# Shaping a nanobody against ClpC

The starting design is a nanobody that rests its CDR loops and part of its framework on a mostly helical face of ClpC, the ATP-binding subunit of the Clp protease from Bacillota. Every structure and binding outcome here comes from computed predictions, with nothing measured.

Target sequence: MKGRFTERAEKVLTIAHDEAKRMGHQVVGTEHILLGLIQEGEGIAAQALKGMGLDLEKIRSQVEQIAGVGQPSNGEVALTPRVKRVLELANEEAHRQDVNYIGTEHLLLGLIMEGEGIAARILANLNVSPEKVWNKSSNF

Starting nanobody: EVQLVESGGGLVQAGESLRLSCAASGSISSDSPAGWYRQPPGKQREGVAAIPASGAILYAESVKGRFAISKANAKNTVYLQMNSLRPEDTAVYYCKVFQRGRSYWGQGTQVTVSS

Here is the predicted structure of the unmutated complex.
Amino acid sequence: MKGRFTERAEKVLTIAHDEAKRMGHQVVGTEHILLGLIQEGEGIAAQALKGMGLDLEKIRSQVEQIAGVGQPSNGEVALTPRVKRVLELANEEAHRQDVNYIGTEHLLLGLIMEGEGIAARILANLNVSPEKVWNKSSNF
Amino acid sequence: EVQLVESGGGLVQAGESLRLSCAASGSISSDSPAGWYRQPPGKQREGVAAIPASGAILYAESVKGRFAISKANAKNTVYLQMNSLRPEDTAVYYCKVFQRGRSYWGQGTQVTVSS
């Protein structure tokens, strides 16, 4: 089932991985997934986040403030257990919607249903209600 | 494997209350997301309320202030308190628990609200 990511969702995951490496972070966390969602820019998740008043600059600033910026690395970075759970929740949400793909909207719903980590902290800091995001995303 | 059984549905008049229960056959972890969903006649299943793994409880705008979801992990039960019921709340209500990488759904319980 995980091989069913849309092209935009795959791009989100690629951006998340590349940003973690660029910042010198040792893992891909929920903050990098959130950064990937807004930076991908065109998918349903990006449009929902922009509709809530978020943009790439606001989210990137929060990621750097909370998690820091080190020297870029060449190594592979692994997904955290929390991110793996986000992906599982995204897959189950796609199944609930009776679609055969995992889109950016499902990644965003997975973040909301997991509900913890630096991504949740960033949304709180930026005054974005997880409930409003859930309402915009769960009823498509 | 966990099995979920909903109960508490029925026929009520507008303005009345119902409490739905979702009994699990096994333990529900404190960090397992849970939720209630409903399928109105002729429509797709929609979210009603959700408890994420952590963080604030989430409600659909149409039910906020009227419905309350809770999870009693020691009793392996998820509840939905439904107050001030309206005819548009008529639906089959399903509970969901996500645990150990799998979603578990109940069979559904019918709620019918007459005018």

Numbering is sequential along each chain, and residues belong to the nanobody unless marked as the target's. CDR2 covers target Met113, Trp134 and the loop around Glu116. CDR3 lies against target Glu88, Leu89 and Glu92, while Asp31 in CDR1 forms a salt bridge with target Arg85. Each trial alters the working design, the best one so far.

## CDR3 beside target Glu92

Ser103 touches target Glu92 and hydrogen-bonds to it, so what happens when S103A removes the hydroxyl? The variant scores above the start and becomes the working design. Alanine still rests against target Glu92, suggesting that the hydrogen bond adds little here.

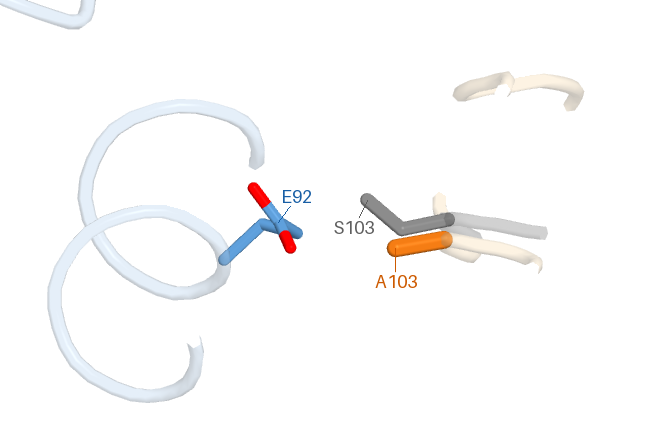
S103A beside target Glu92, with the old side chain gray, the new one orange and target residues blue. The close-ups each come from a single predicted structure, whose polar contacts are dashed; the text goes by what most predictions agree on, which may be fewer bonds.

Lys96 also lies against target Glu92. How does K96N fare? It scores above the working design and is kept. Asparagine only grazes the glutamate, and Arg45 loses a backbone hydrogen bond to target Arg96, so the contacts do not explain the gain.

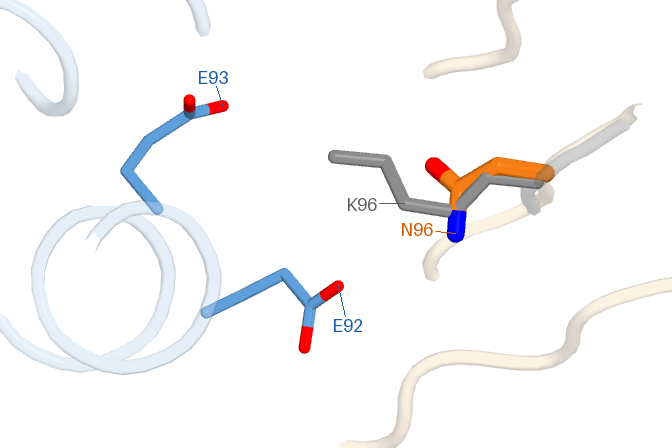
K96N with target Glu92 and Glu93.

## CDR2 from target Trp134 to the Glu116 loop

Ala53 touches target Glu114 and shares a backbone hydrogen bond with target Met113. What does A53P do? It scores below the working design. Proline, which has no backbone NH to donate, loses that bond and meets target Leu89 instead. The nanobody appears to shift, losing the Asp31 salt bridge and bringing its framework against target Phe140.

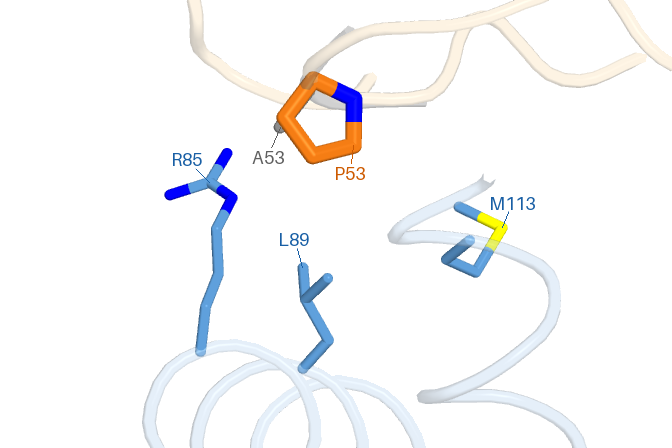
A53P with target Arg85, Leu89 and Met113, the old binder laid onto the new pose.

Leu58 nestles against target Pro130, Glu131 and Trp134. How does L58P compare? This trial scores far below the working design. Proline no longer reaches target Pro130, and its ring may also distort the strand.

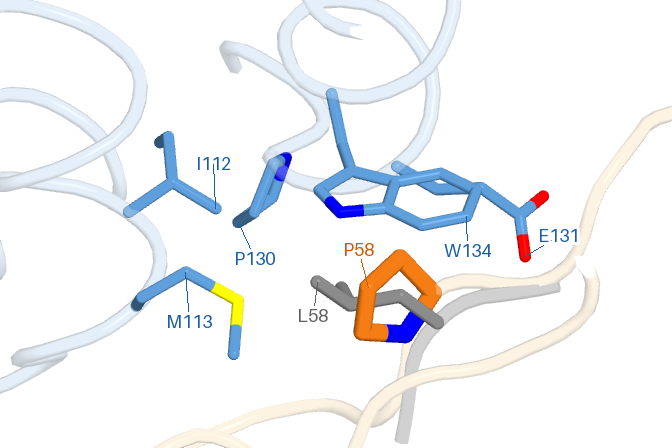
L58P among target Pro130, Glu131 and Trp134.

What if L58W offers those same target residues a larger side chain? Again the result is far below the working design. The variant has no reliably predicted placement, perhaps because tryptophan cannot fit where leucine does.

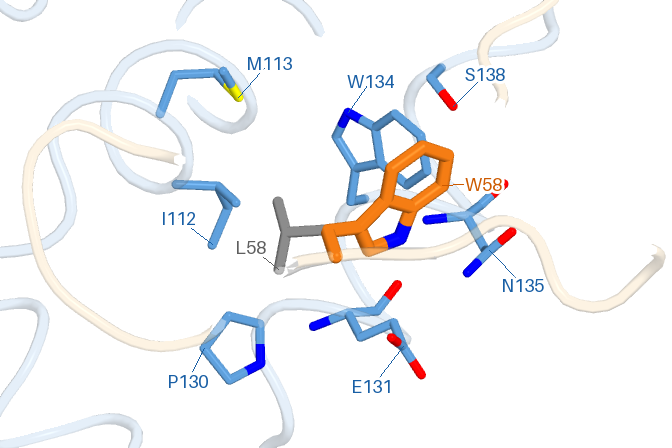
L58W laid onto the earlier design's pose, near target Pro130, Glu131 and Trp134.

Ala50 sits against target Met113 and Trp134, while Ile57 just brushes target Glu131. Where does A50M/I57F land? The pair scores below the working design. Met50 keeps only the tryptophan contact, Phe57 remains peripheral, and Trp105 loses a hydrogen bond to target Glu92. Added bulk may disturb the fit, but either change could be responsible.

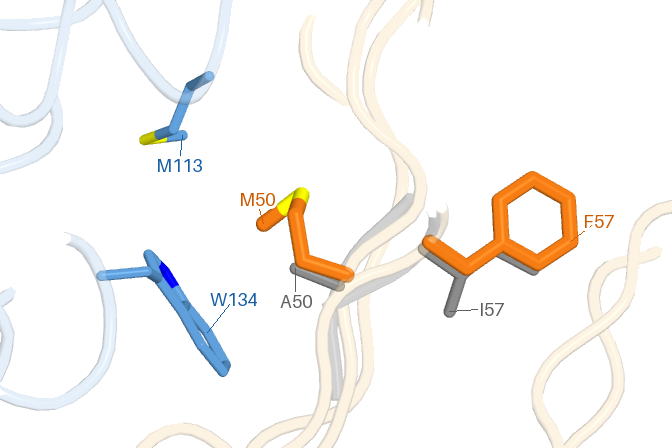
A50M/I57F with target Met113 and Trp134.

In the working design, Ser54 simply leans on target Glu116. What comes of adding a methyl group with S54T? The change scores below serine. Threonine keeps the contact and adds hydrogen bonds to the backbone of target Glu114, Gly115 and Glu116, which leaves the drop unexplained.

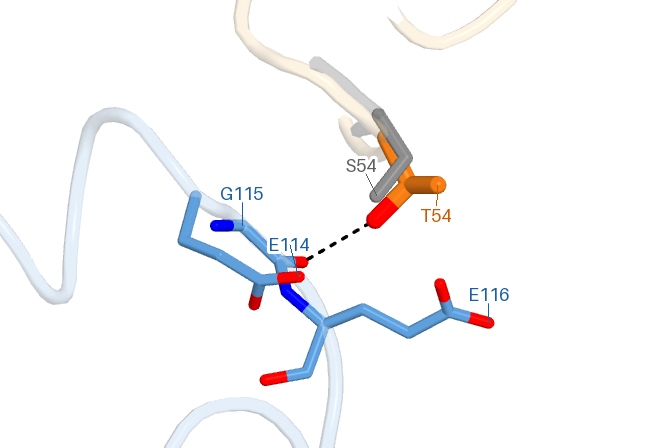
S54T beside target Glu114, Gly115 and Glu116.

Pro52 rests on target Met113. How does another nonpolar residue, in P52L, perform? It scores below the working design. Leucine still touches the methionine, but neighboring Ala53 loses its backbone hydrogen bond and its contact with target Glu114. Proline's rigidity probably helps hold this loop in shape.

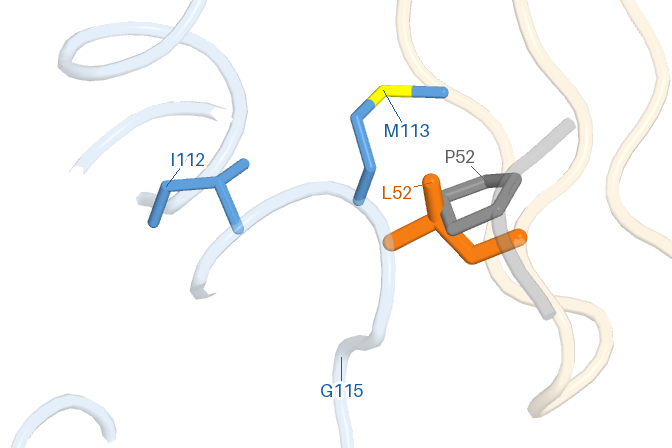
P52L with target Ile112, Met113 and Gly115.

What happens when S54Y replaces the serine touching target Glu116 with an aromatic ring? Tyrosine scores above serine and is carried forward. It lies against target Glu114 and Glu116 and makes a backbone hydrogen bond with the former. Broader coverage of the loop may account for the gain.

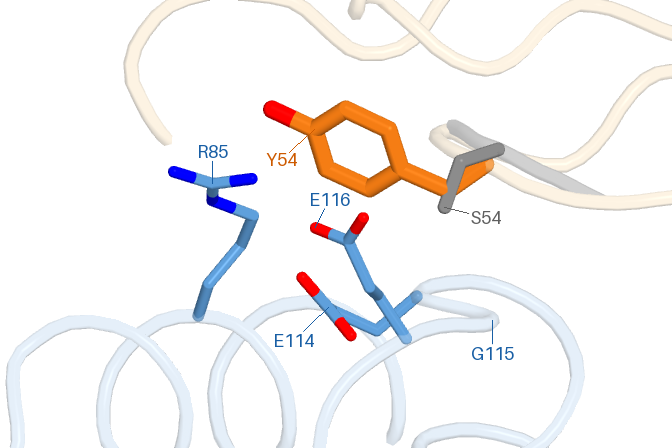
S54Y with target Arg85, Glu114 and Glu116.

## CDR3 along the helix bearing target Glu92 and Arg96

The nanobody's Asn96 now hydrogen-bonds to target Arg96. What does a ring do here, in N96Y? The variant scores below the working design. Tyrosine touches the arginine without that bond, and Trp105 loses its hydrogen bond to target Glu92. A compact polar residue seems to suit this site better than tyrosine or lysine.

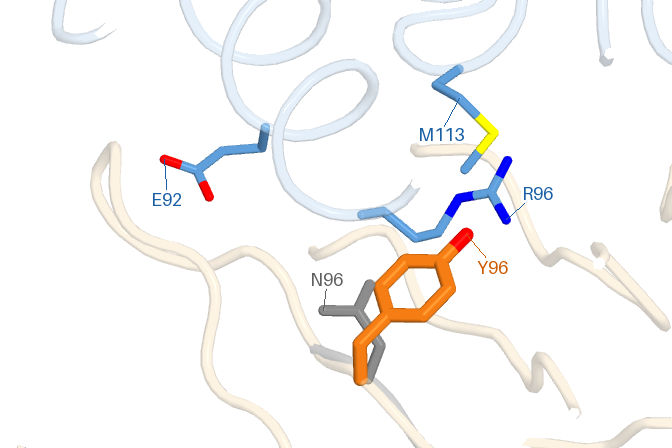
N96Y with target Glu92, Arg96 and Met113.

Ala103 touches the negatively charged target Glu92. How does a positive charge, from A103K, work out? It scores far below alanine. Lysine makes a backbone hydrogen bond to the glutamate but no salt bridge. Trp105 loses its bond to the same residue, and Glu61 approaches the like-charged target Glu131, suggesting an unfavorable shift.

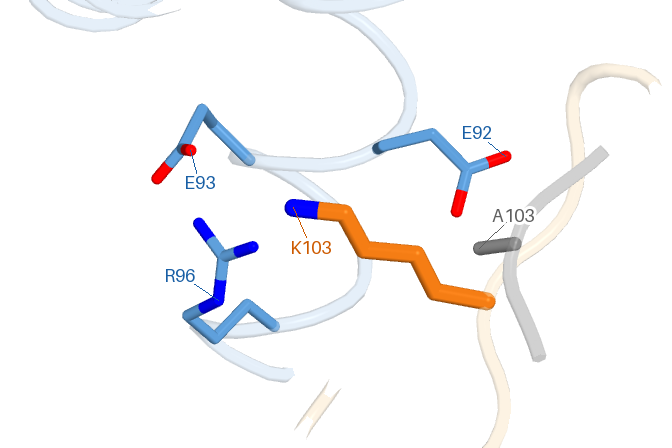
A103K beside target Glu92, Glu93 and Arg96.

And if A103R puts arginine in place of that alanine beside target Glu92? This too scores far below the working design. Arginine spreads over target Asn91, Glu92 and His95, hydrogen-bonding to the histidine. The added contacts do not explain the loss, though both trials suggest that long side chains fit poorly here.

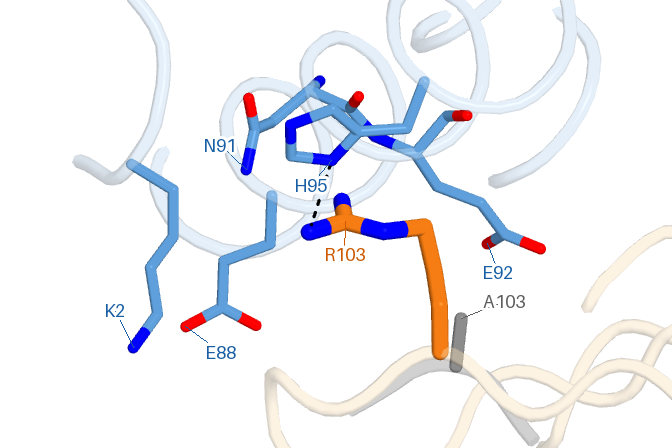
A103R with target Asn91, Glu92 and His95.

## The edges of CDR2 and CDR3

Ala53 contacts target Met113 and Glu114, whereas Ala56 has no lasting target partner. What is the effect of A53S/A56S? The pair scores about level with the working design and is not adopted. Ser53 preserves alanine's contacts, including the backbone bond, and Ser56 stays free. The Asp31 salt bridge disappears at no evident net cost.

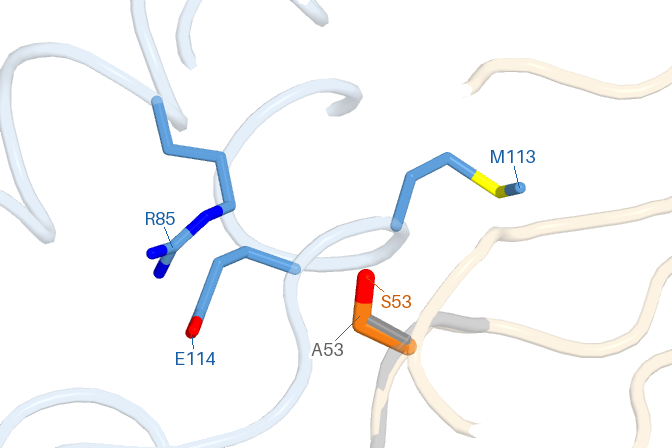
A53S with target Arg85, Met113 and Glu114.

Arg100 makes no consistent contact with the target. Does reversing its charge with R100D matter? The variant scores about the same, so arginine stays. Aspartate finds no partner either, which probably explains the indifference.

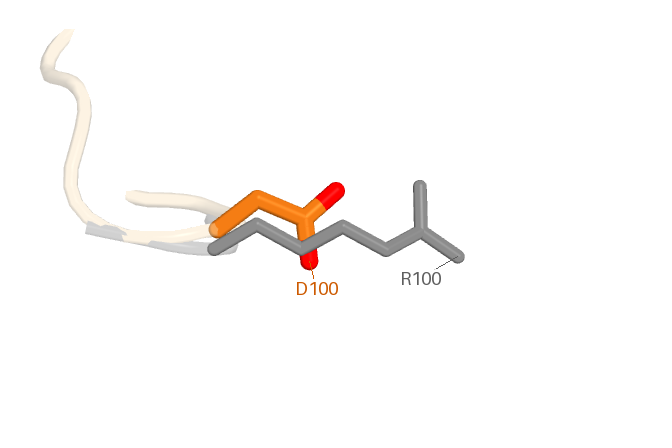
R100D, with no target residue close enough to draw.

## CDR2 among the target's glutamates

Tyr54 covers target Glu114 and Glu116. How does Y54D fare between them? It scores far below the working design. The backbone hydrogen bond survives, but aspartate puts a negative charge next to target Glu116, making repulsion a likely cause.

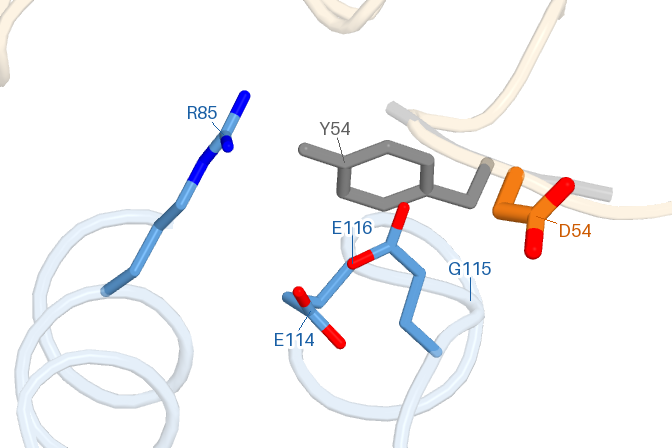
Y54D near target Glu114, Gly115 and Glu116.

What follows when L58E replaces the leucine lying against target Pro130, Glu131 and Trp134? The variant scores far below the working design, and its position on the target becomes uncertain. Glutamate would plausibly sacrifice nonpolar packing while repelling target Glu131.

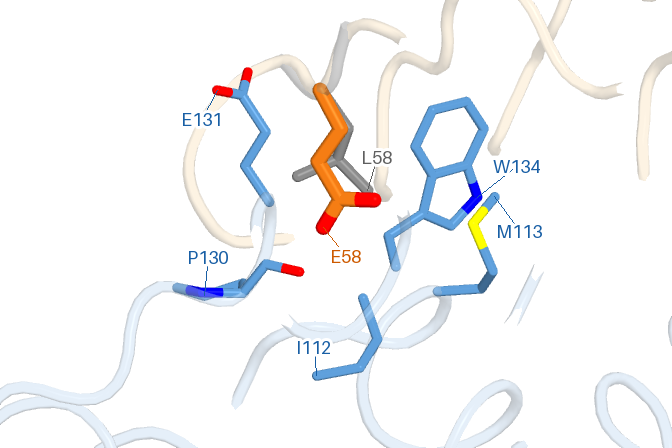
L58E laid onto the earlier design's pose, near target Pro130, Glu131 and Trp134.

How does Y54R compare with the tyrosine spanning target Glu114 and Glu116? Arginine scores below it. It forms a salt bridge with target Glu116 and keeps the backbone bond, but packing against target Glu114 is lost, as is the Asp31 salt bridge. The new charge pair apparently does not make up the difference.

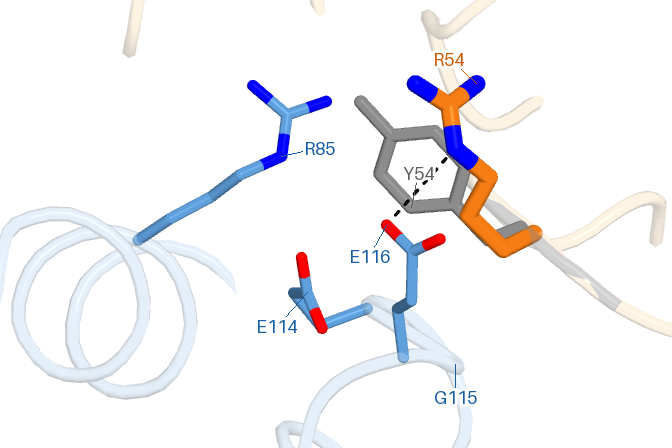
Y54R with target Arg85, Glu114 and Glu116.

## Across CDR2 and CDR3

Tyr54 rests on target Glu114 and Glu116, and Phe98 on target Glu88, Leu89 and Glu92. What happens when Y54A/F98N removes both rings? The pair scores above the working design and is kept. Ala54 touches only target Glu116, while Asn98 meets target Glu92 and hydrogen-bonds to target Glu93. Pro33 in CDR1 now settles on target Leu89 and Met113, although Ala50, Ala53 and Glu61 give up some contacts. The smaller residues may let the nanobody reseat itself, but neither change can be credited alone.

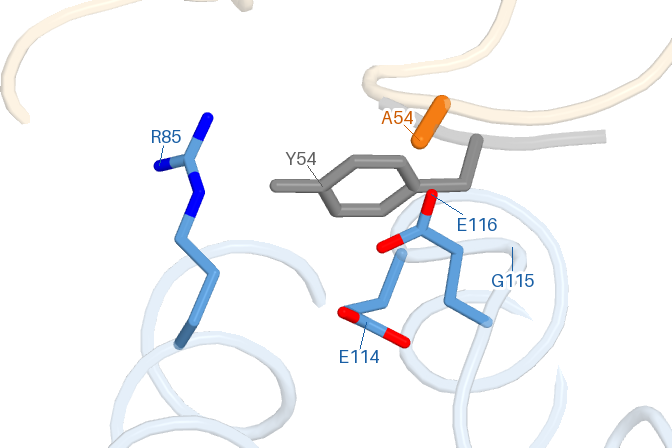
Y54A with target Arg85, Glu114 and Glu116.

## The whole interface

The best design carries Ala54, Asn96, Asn98 and Ala103, written S54A/K96N/F98N/S103A relative to the start. It scores far above the starting design, and its interface is predicted with confidence.

Final nanobody: EVQLVESGGGLVQAGESLRLSCAASGSISSDSPAGWYRQPPGKQREGVAAIPAAGAILYAESVKGRFAISKANAKNTVYLQMNSLRPEDTAVYYCNVNQRGRAYWGQGTQVTVSS

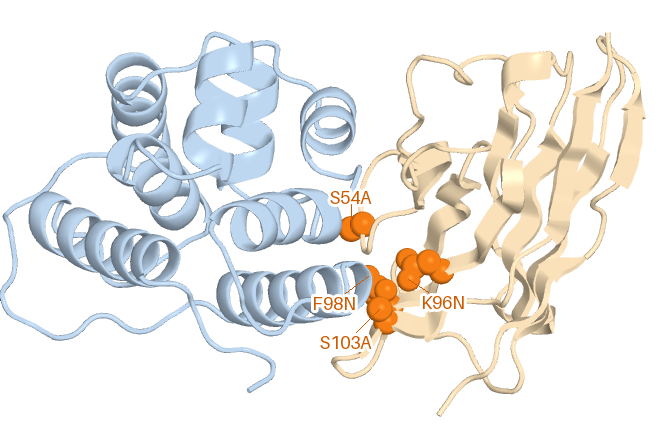
The final complex, with the target pale blue, the binder pale orange and side chains that differ from the start as orange spheres.

In CDR2, the predictions favor leucine at 58 against target Pro130, Glu131 and Trp134, proline at 52, and a small residue at 53 whose backbone can bond to target Met113. At 54 they favor tyrosine alongside Phe98, or, better still, alanine paired with Asn98.

In CDR3, they favor compact, uncharged side chains facing the target helix: asparagine at 96 and 98, and alanine at 103. Framework Tyr37 and Trp105 also touch target Arg96, and Lys64 pairs with target Glu131, although no trial tests them.

For predicted binding, avoid proline at 53, proline, tryptophan or glutamate at 58, negative charge at 54, and long positive side chains at 103. This surface is rich in glutamates, yet the predictions appear to reward fit and loop shape more than added positive charge or extra hydrogen bonds.